# A nanobody against a Comamonas DUF1488 family protein

The target was a DUF1488 family protein from Comamonas, possibly a single domain of it: MDQMDAGATYAMSPRRVVFEYQANNEARSAAISGDALERLTGAKDLAGAQQSLEAYRAHWQEIHGLAATKHDQGQEPVVIRVGDIPAS

The starting binder was a 117-residue nanobody (VHH): EVQLVESGGGLVQPGGSLRLSCVGSGRTFGDRIVGWYRQAPGQEPEFLARIHVFEVAEYADSVKGRFTISRDLAKSTVYLQMDYLKPEDTAVYYCNAYSSLRKDEAWGQGTQVTVSS

Folding the sequences together gives this model.
Amino acid sequence: MDQMDAGATYAMSPRRVVFEYQANNEARSAAISGDALERLTGAKDLAGAQQSLEAYRAHWQEIHGLAATKHDQGQEPVVIRVGDIPAS
Amino acid sequence: EVQLVESGGGLVQPGGSLRLSCVGSGRTFGDRIVGWYRQAPGQEPEFLARIHVFEVAEYADSVKGRFTISRDLAKSTVYLQMDYLKPEDTAVYYCNAYSSLRKDEAWGQGTQVTVSS
Repeated sequence: MDQMDAGATYAMSPRRVVFEYQANNEARSAAISGDALERLTGAKDLAGAQQSLEAYRAHWQEIHGLAATKHDQGQEPVVIRVGDIPAS
Repeated sequence: EVQLVESGGGLVQPGGSLRLSCVGSGRTFGDRIVGWYRQAPGQEPEFLARIHVFEVAEYADSVKGRFTISRDLAKSTVYLQMDYLKPEDTAVYYCNAYSSLRKDEAWGQGTQVTVSS
């Protein structure tokens, strides 16, 4: 069973949130870029760690779903970029 | 299941350097947060450094500028480069692999580092 990663971390250079998700009953690691996170959530400017982590936590299920899909396509490690976010 | 083996410990003179290795096994080692800790006799265990999958590293203040953690995913290995070693660095050094999602840990058996003239 997957769950929100309360231990997710923010990193600079590039801006991203690093998190763990479940794929095939194993915990795997992924990142979502700041730009992808902004597009996913509709936020215009996620300035810094607190806002980015809050955005991740609010949308973790969709983010983990995207990560699992990329994992199933053979990507290791998974990085979710803006191009991975469906157009609205 | 992740299993860890430390190596690279030994005797070194003050001011010297050592590089410790933590070799991990298991399918998900490359997905774990890996840290280094040490414990000297009669002391509490001390966190030194940790590294995430995407090479995001964190250090204890006591070792910043002297110790560097790095990761080679292809070799399933995490390194601790220790420079400017002092007698106070004498301890058994352990690596640890942690899953923030599952909140479980695996530990190595430790490698002795002795800094003595």

Residues are numbered sequentially along each chain, not by an antibody scheme. None of these binders was made or assayed, so every structure and binding effect described here is a prediction.

The site combined several target strands with the loops beside them. The binder's CDR1 lay along target residues Glu26 to Ser29 and reached Glu20. CDR2 covered a largely nonpolar patch, where its Phe54 rested on the target's Val18, Ala30, Ala31, Pro77 and Val79. CDR3 met the target's N-terminal loop and the stretch from Glu20 to Ala27. Each step tried one mutation on the best design so far, called the current lead.

## CDR3

The first step was K103G, and the variant's predicted interaction kept about the strength of the starting design. Neither Lys103 nor the glycine made a lasting contact with the target, so removing this charged side chain appeared to cost little. The starting design remained the current lead.

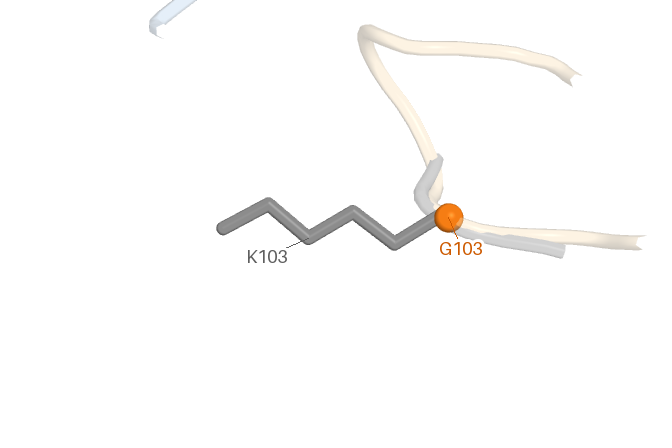
K103G, with the old side chain gray and the new residue orange; target residues, blue in these close-ups, are too distant to appear here. The close-ups each come from a single predicted structure, whose polar contacts are dashed; only those that persist from model to model count as bonds in the text.

The model suggested that S100T left affinity far lower than before. The binder's Ser100 had hydrogen-bonded to target Asp5, packed against Gly7 and made a backbone hydrogen bond to Glu20. The threonine variant could not be placed reliably on the target. Threonine retains a hydroxyl, so its extra methyl group may have been too much for this spot.

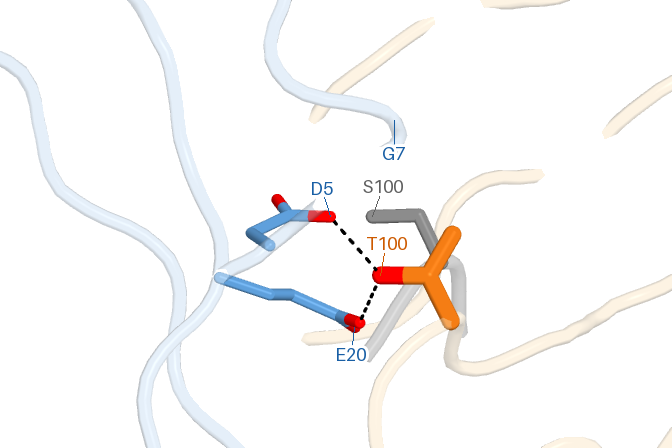
S100T beside target Asp5, Gly7 and Glu20.

L101V was predicted to be strongly affinity-lowering. The binder's Leu101 had nestled among target Gln3, Asp5, Glu20, Tyr21, Gln22 and Ala27, with its backbone hydrogen-bonded to Gln3 and Glu20. With valine, no dependable binding arrangement emerged. Being shorter and branched nearer the backbone, valine probably could not fill the same space.

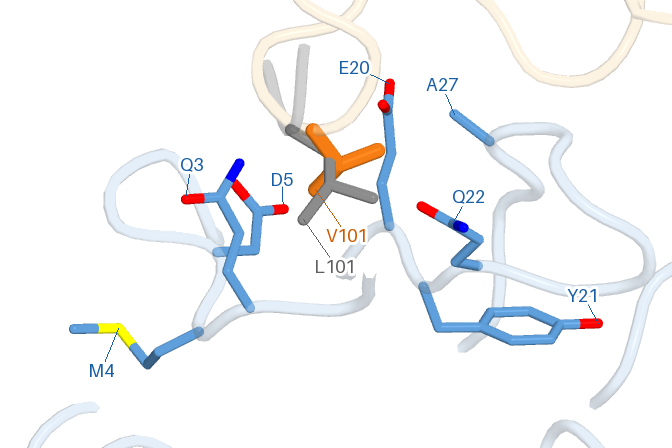
L101V laid onto the earlier design's pose, among target residues including Gln3, Asp5, Glu20, Tyr21 and Gln22.

When S100E was introduced into the current lead, predicted binding declined sharply. The model was unsure how this variant would sit, so nothing could be said to replace the serine's contacts. Glutamate is much larger than serine, and its negative charge near target Asp5 and Glu20 may have added repulsion to crowding.

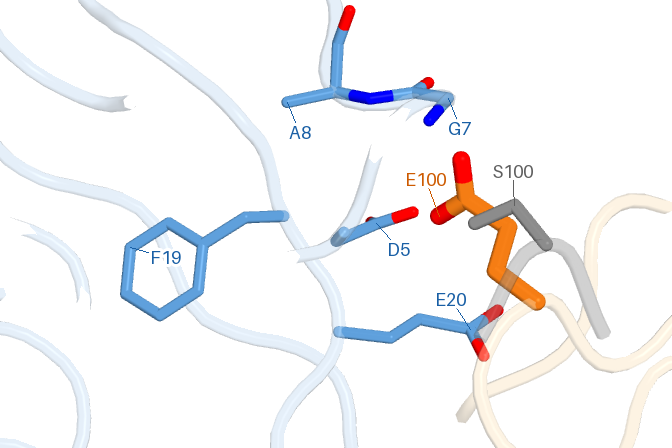
S100E laid onto the earlier design's pose, near target Asp5, Gly7 and Glu20.

For D104E, the model returned improved binding, and this variant became the current lead. The mutation lengthened a CDR3 side chain by one methylene while preserving its charge. Neither residue touched the target consistently, so the contacts did not explain the gain.

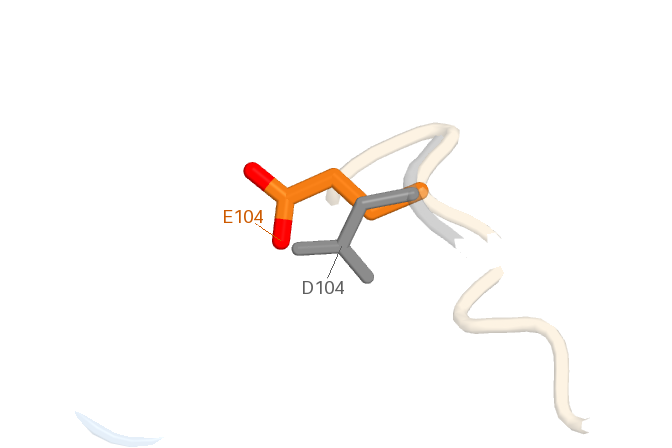
D104E, with no target residue near enough to be drawn.

## The loops around the target's strands

The modelled interaction of the H52N variant gained strength over the current lead. In CDR2, His52 had packed against target Thr9, whereas the smaller asparagine only grazed Val18. Less direct contact thus accompanied a better result, perhaps because the loop settled more easily without the ring. H52N was carried forward with D104E.

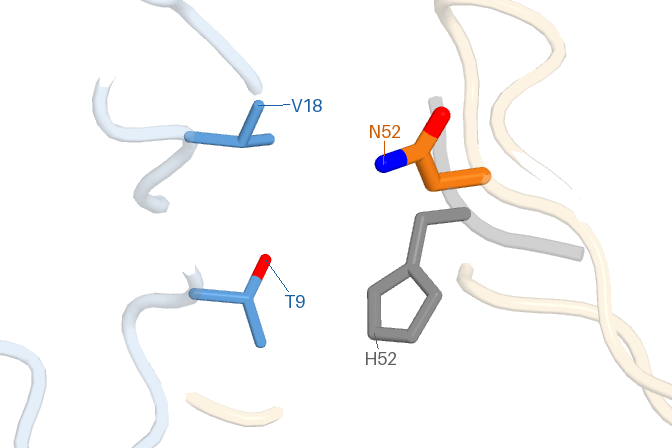
H52N near target Thr9 and Val18.

S100H, the model suggested, left affinity far below that of the current lead. Histidine preserved the serine's contacts with target Asp5, Gly7 and Glu20, and added a hydrogen bond to Glu20 and further packing. Elsewhere, however, the binder's Arg32 lost its salt bridge to Glu20, and both Arg32 and Leu101 stopped packing against target Ala27. The larger side chain seemed to win its own contacts at its neighbors' expense.

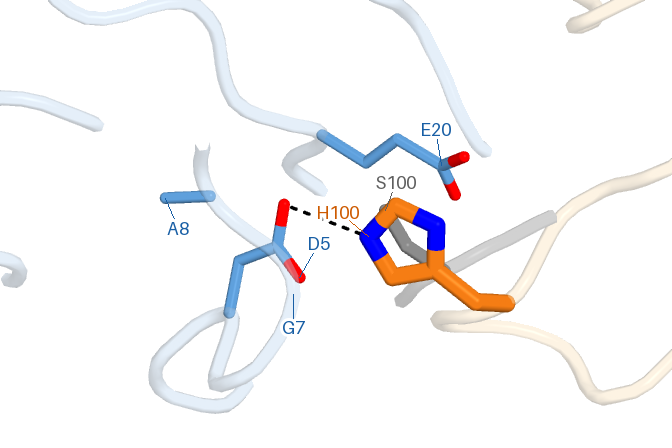
S100H with target Asp5, Gly7, Ala8 and Glu20.

R32E was computed to lower affinity severely. Besides pairing with target Glu20, Arg32 in CDR1 had packed on Ala27 and hydrogen-bonded to its backbone. The glutamate variant yielded no trustworthy complex. It was shorter, lacked arginine's hydrogen-bond donors and would have set one acid against another, all plausible reasons for the loss.

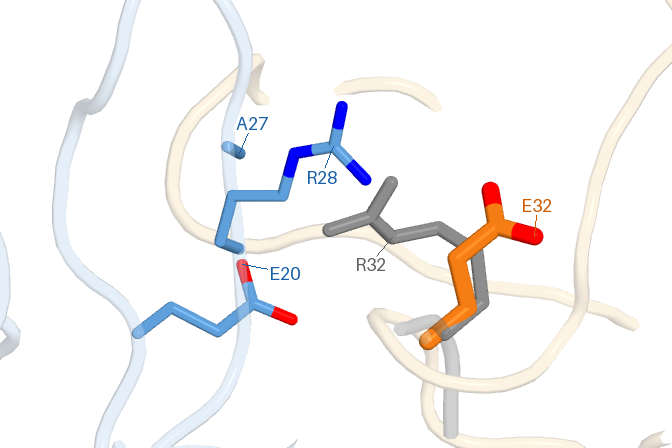
R32E laid onto the earlier design's pose, near target Glu20, Ala27 and Arg28.

With D31W in the current lead, predicted binding fell steeply. The binder's Asp31 had formed a salt bridge with target Arg28 and hydrogen bonds with Ser29. Tryptophan packed against Glu26, Arg28 and Glu76, hydrogen-bonded to Glu76 and kept its backbone bond to Ser29. But the salt bridge and the bond to Ser29's backbone disappeared, and neighboring Arg32 let go of Glu20 and Ala27. Broader packing apparently could not replace this polar network.

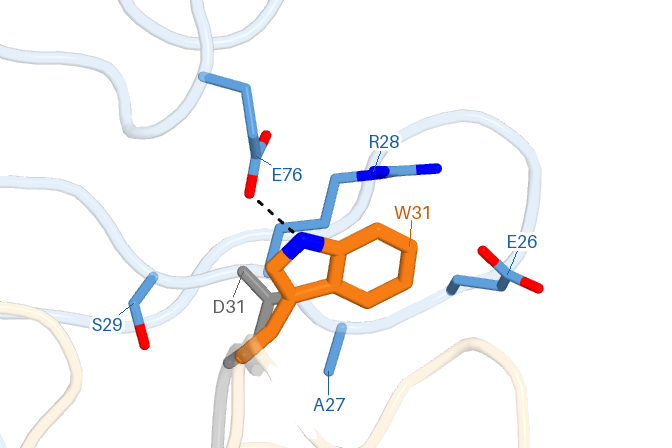
D31W among target Glu26, Arg28, Ser29 and Glu76.

The model's result for S100L was badly impaired binding. Leucine could not reproduce the serine hydroxyl's hydrogen bonding, and the variant found no convincing fit on the target. Polar, acidic, aromatic and aliphatic replacements had now all fared poorly here. All were larger than serine, making limited room the simplest shared explanation.

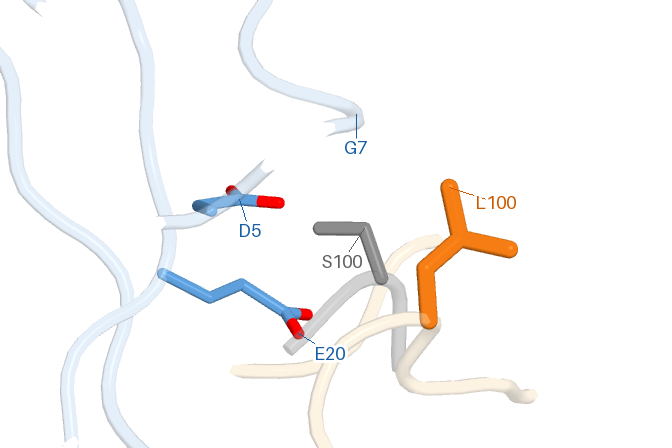
S100L beside target Asp5, Gly7 and Glu20.

## CDR1 and the Glu26 to Ser29 strand

The R27K variant's predicted interaction stayed about as strong as that of the current lead, which was retained. Like the binder's Arg27, lysine packed against target Glu26 and formed a salt bridge with it. Either long, positive side chain seemed able to do this job.

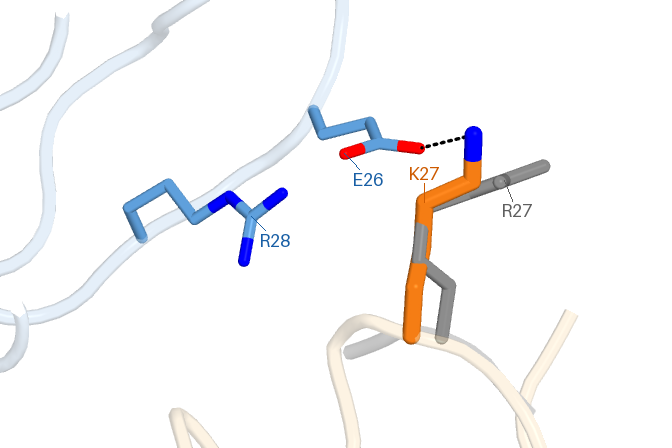
R27K near target Glu26 and Arg28.

According to the model, D31G left affinity much lower than before. Glycine kept only the backbone hydrogen bond to target Ser29, giving up the aspartate's salt bridge and packing with Arg28. Once again the binder's Arg32 lost Glu20 and Ala27, which suggested that the earlier trouble had not simply been tryptophan's bulk.

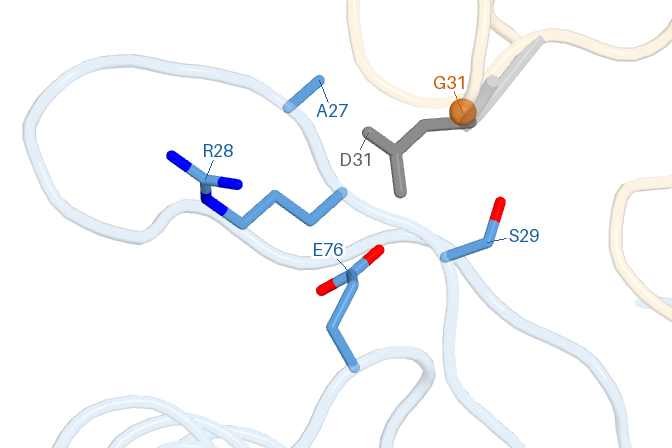
D31G with target Ala27, Arg28, Ser29 and Glu76.

D31A was also predicted to be heavily affinity-lowering. Alanine packed against target Arg28 and held the backbone bond to Ser29, but offered no charge, and the binder's Arg32 lost the same contacts. Since large and small replacements had this effect alike, the aspartate probably both engaged the target and helped position its neighbor.

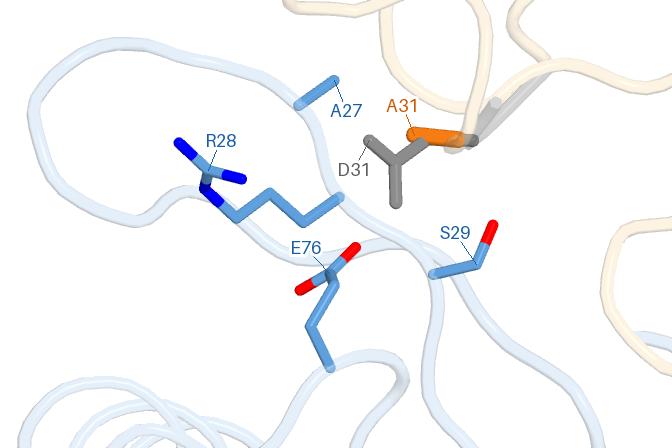
D31A with target Ala27, Arg28, Ser29 and Glu76.

## CDR2 and the nonpolar patch

When N52Y was introduced, modelled binding dropped far below that of the current lead. Tyrosine exchanged the asparagine's faint contact with target Val18 for packing on Thr9, the partner histidine had used. The contacts alone did not account for so large a drop, but the order of asparagine, histidine and tyrosine suggested that bulk was unwelcome here.

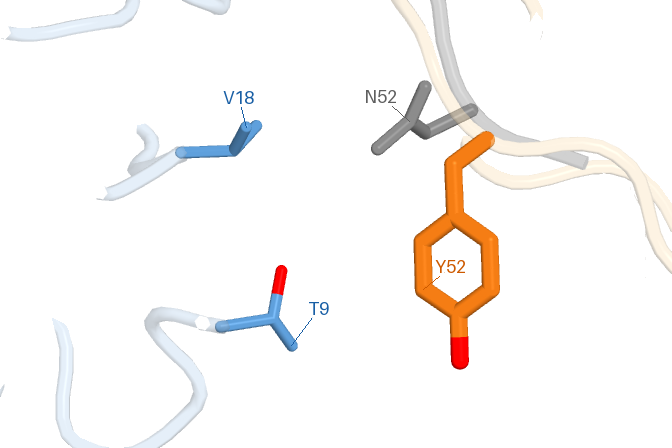
N52Y near target Thr9 and Val18.

For V56I, the model gave essentially unaltered binding, and valine was kept. The binder's Val56 had packed on target Ala11, while isoleucine only brushed Ala11, Arg16 and Val18. The extra carbon appeared to find nothing useful to fill.

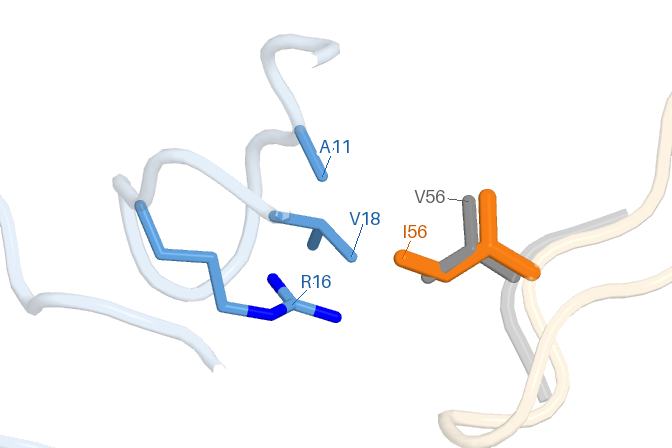
V56I near target Ala11, Arg16 and Val18.

## Around Glu20, Glu26 and Ser29

The predicted interaction of the R27V variant lost a great deal of strength against the current lead. Short, uncharged valine could not form the arginine's salt bridge with target Glu26, and the model could not dock the variant with confidence. Given that lysine had been tolerated, reach and positive charge seemed to be what mattered.

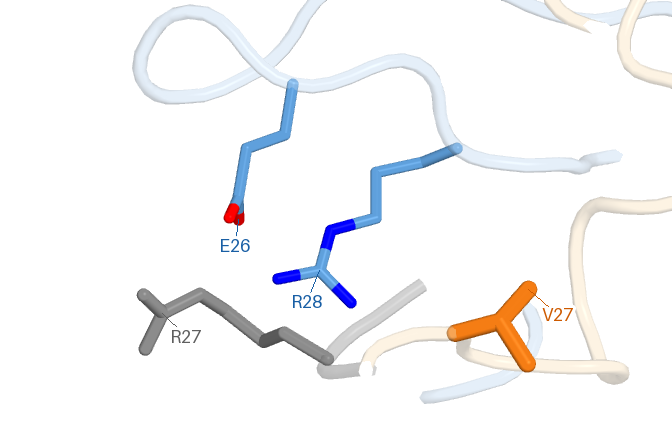
R27V laid onto the earlier design's pose, near target Glu26 and Arg28.

The model suggested that S99H left affinity greatly reduced. Ser99 in CDR3 had hydrogen-bonded to target Glu20, and with histidine the binder's placement became uncertain. The binder's Arg32, Ser100 and Leu101 all converged on the same glutamate, so there may have been no space for a ring.

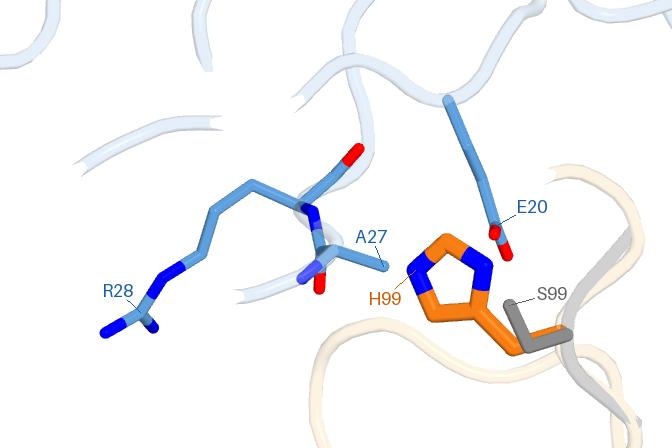
S99H laid onto the earlier design's pose, near target Glu20, Ala27 and Arg28.

R32K came out as strongly affinity-lowering in the prediction. Although positive, lysine maintained none of the arginine's contacts with target Glu20 and Ala27. The binder's Thr28 also lost its packing on Glu26, and Ser100 its packing on Gly7. Charge alone was therefore not enough here, unlike at position 27. Arginine's longer reach and flat, multi-donor tip probably let it engage both partners at once.

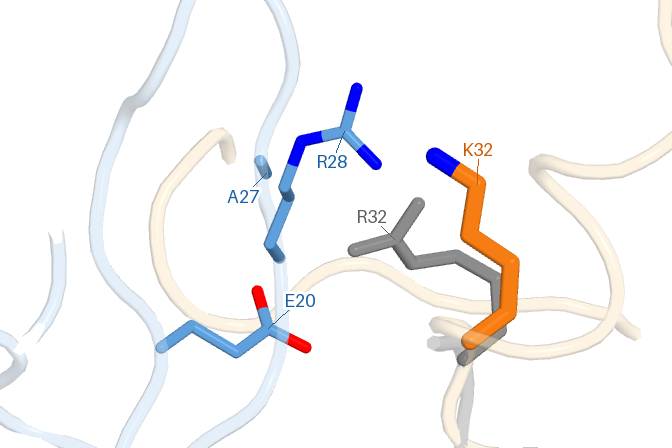
R32K near target Glu20, Ala27 and Arg28.

When V53A was introduced into the current lead, predicted binding improved, and the mutation was kept. Val53 in CDR2 had packed against target Ser29, which alanine only skimmed. The binder's Phe54 now packed on Ser29 as well as its earlier partners. Trimming one side chain may have let the adjacent aromatic ring seat more fully.

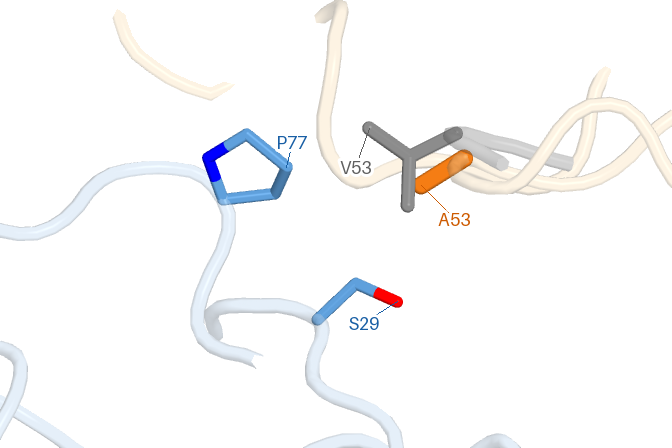
V53A near target Ser29 and Pro77.

## The whole interface

The best design overall carried H52N+V53A+D104E. Its predicted binding was far better than that of the starting nanobody, and its interface was modelled with confidence.

Its sequence was: EVQLVESGGGLVQPGGSLRLSCVGSGRTFGDRIVGWYRQAPGQEPEFLARINAFEVAEYADSVKGRFTISRDLAKSTVYLQMDYLKPEDTAVYYCNAYSSLRKEEAWGQGTQVTVSS

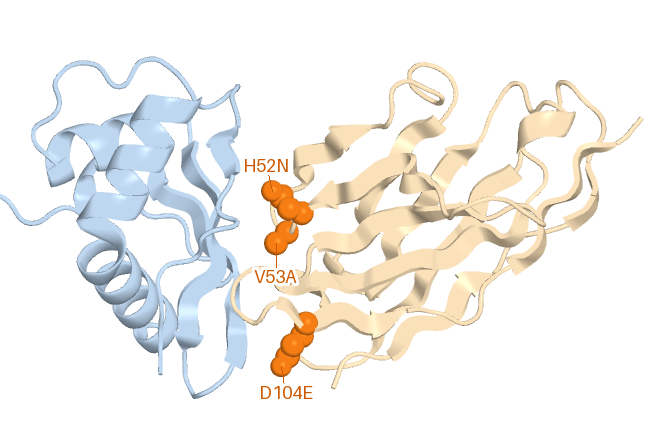
The final complex, with the target pale blue, the binder pale orange and the side chains that differ from the start as orange spheres.

The predictions favored a binder that matched the target's charges. In CDR1, this meant a long positive residue at 27 for target Glu26, aspartate at 31 for Arg28 and Ser29, and specifically arginine at 32 for Glu20 and Ala27. In CDR3, they favored small serines at 99 and 100 against target Glu20 and Asp5, with leucine at 101 filling the adjoining space. Position 103 tolerated glycine, and glutamate was preferred at 104 for reasons that remained unclear.

In CDR2, Phe54 covered the target's nonpolar patch, although it was never itself varied. The predictions favored compact neighbors for it, asparagine at 52 and alanine at 53, while valine or isoleucine served at 56. They argued against extra bulk at 52, 99 or 100, shortening Leu101, removing CDR1's charges, and placing acids opposite Asp5 and Glu20.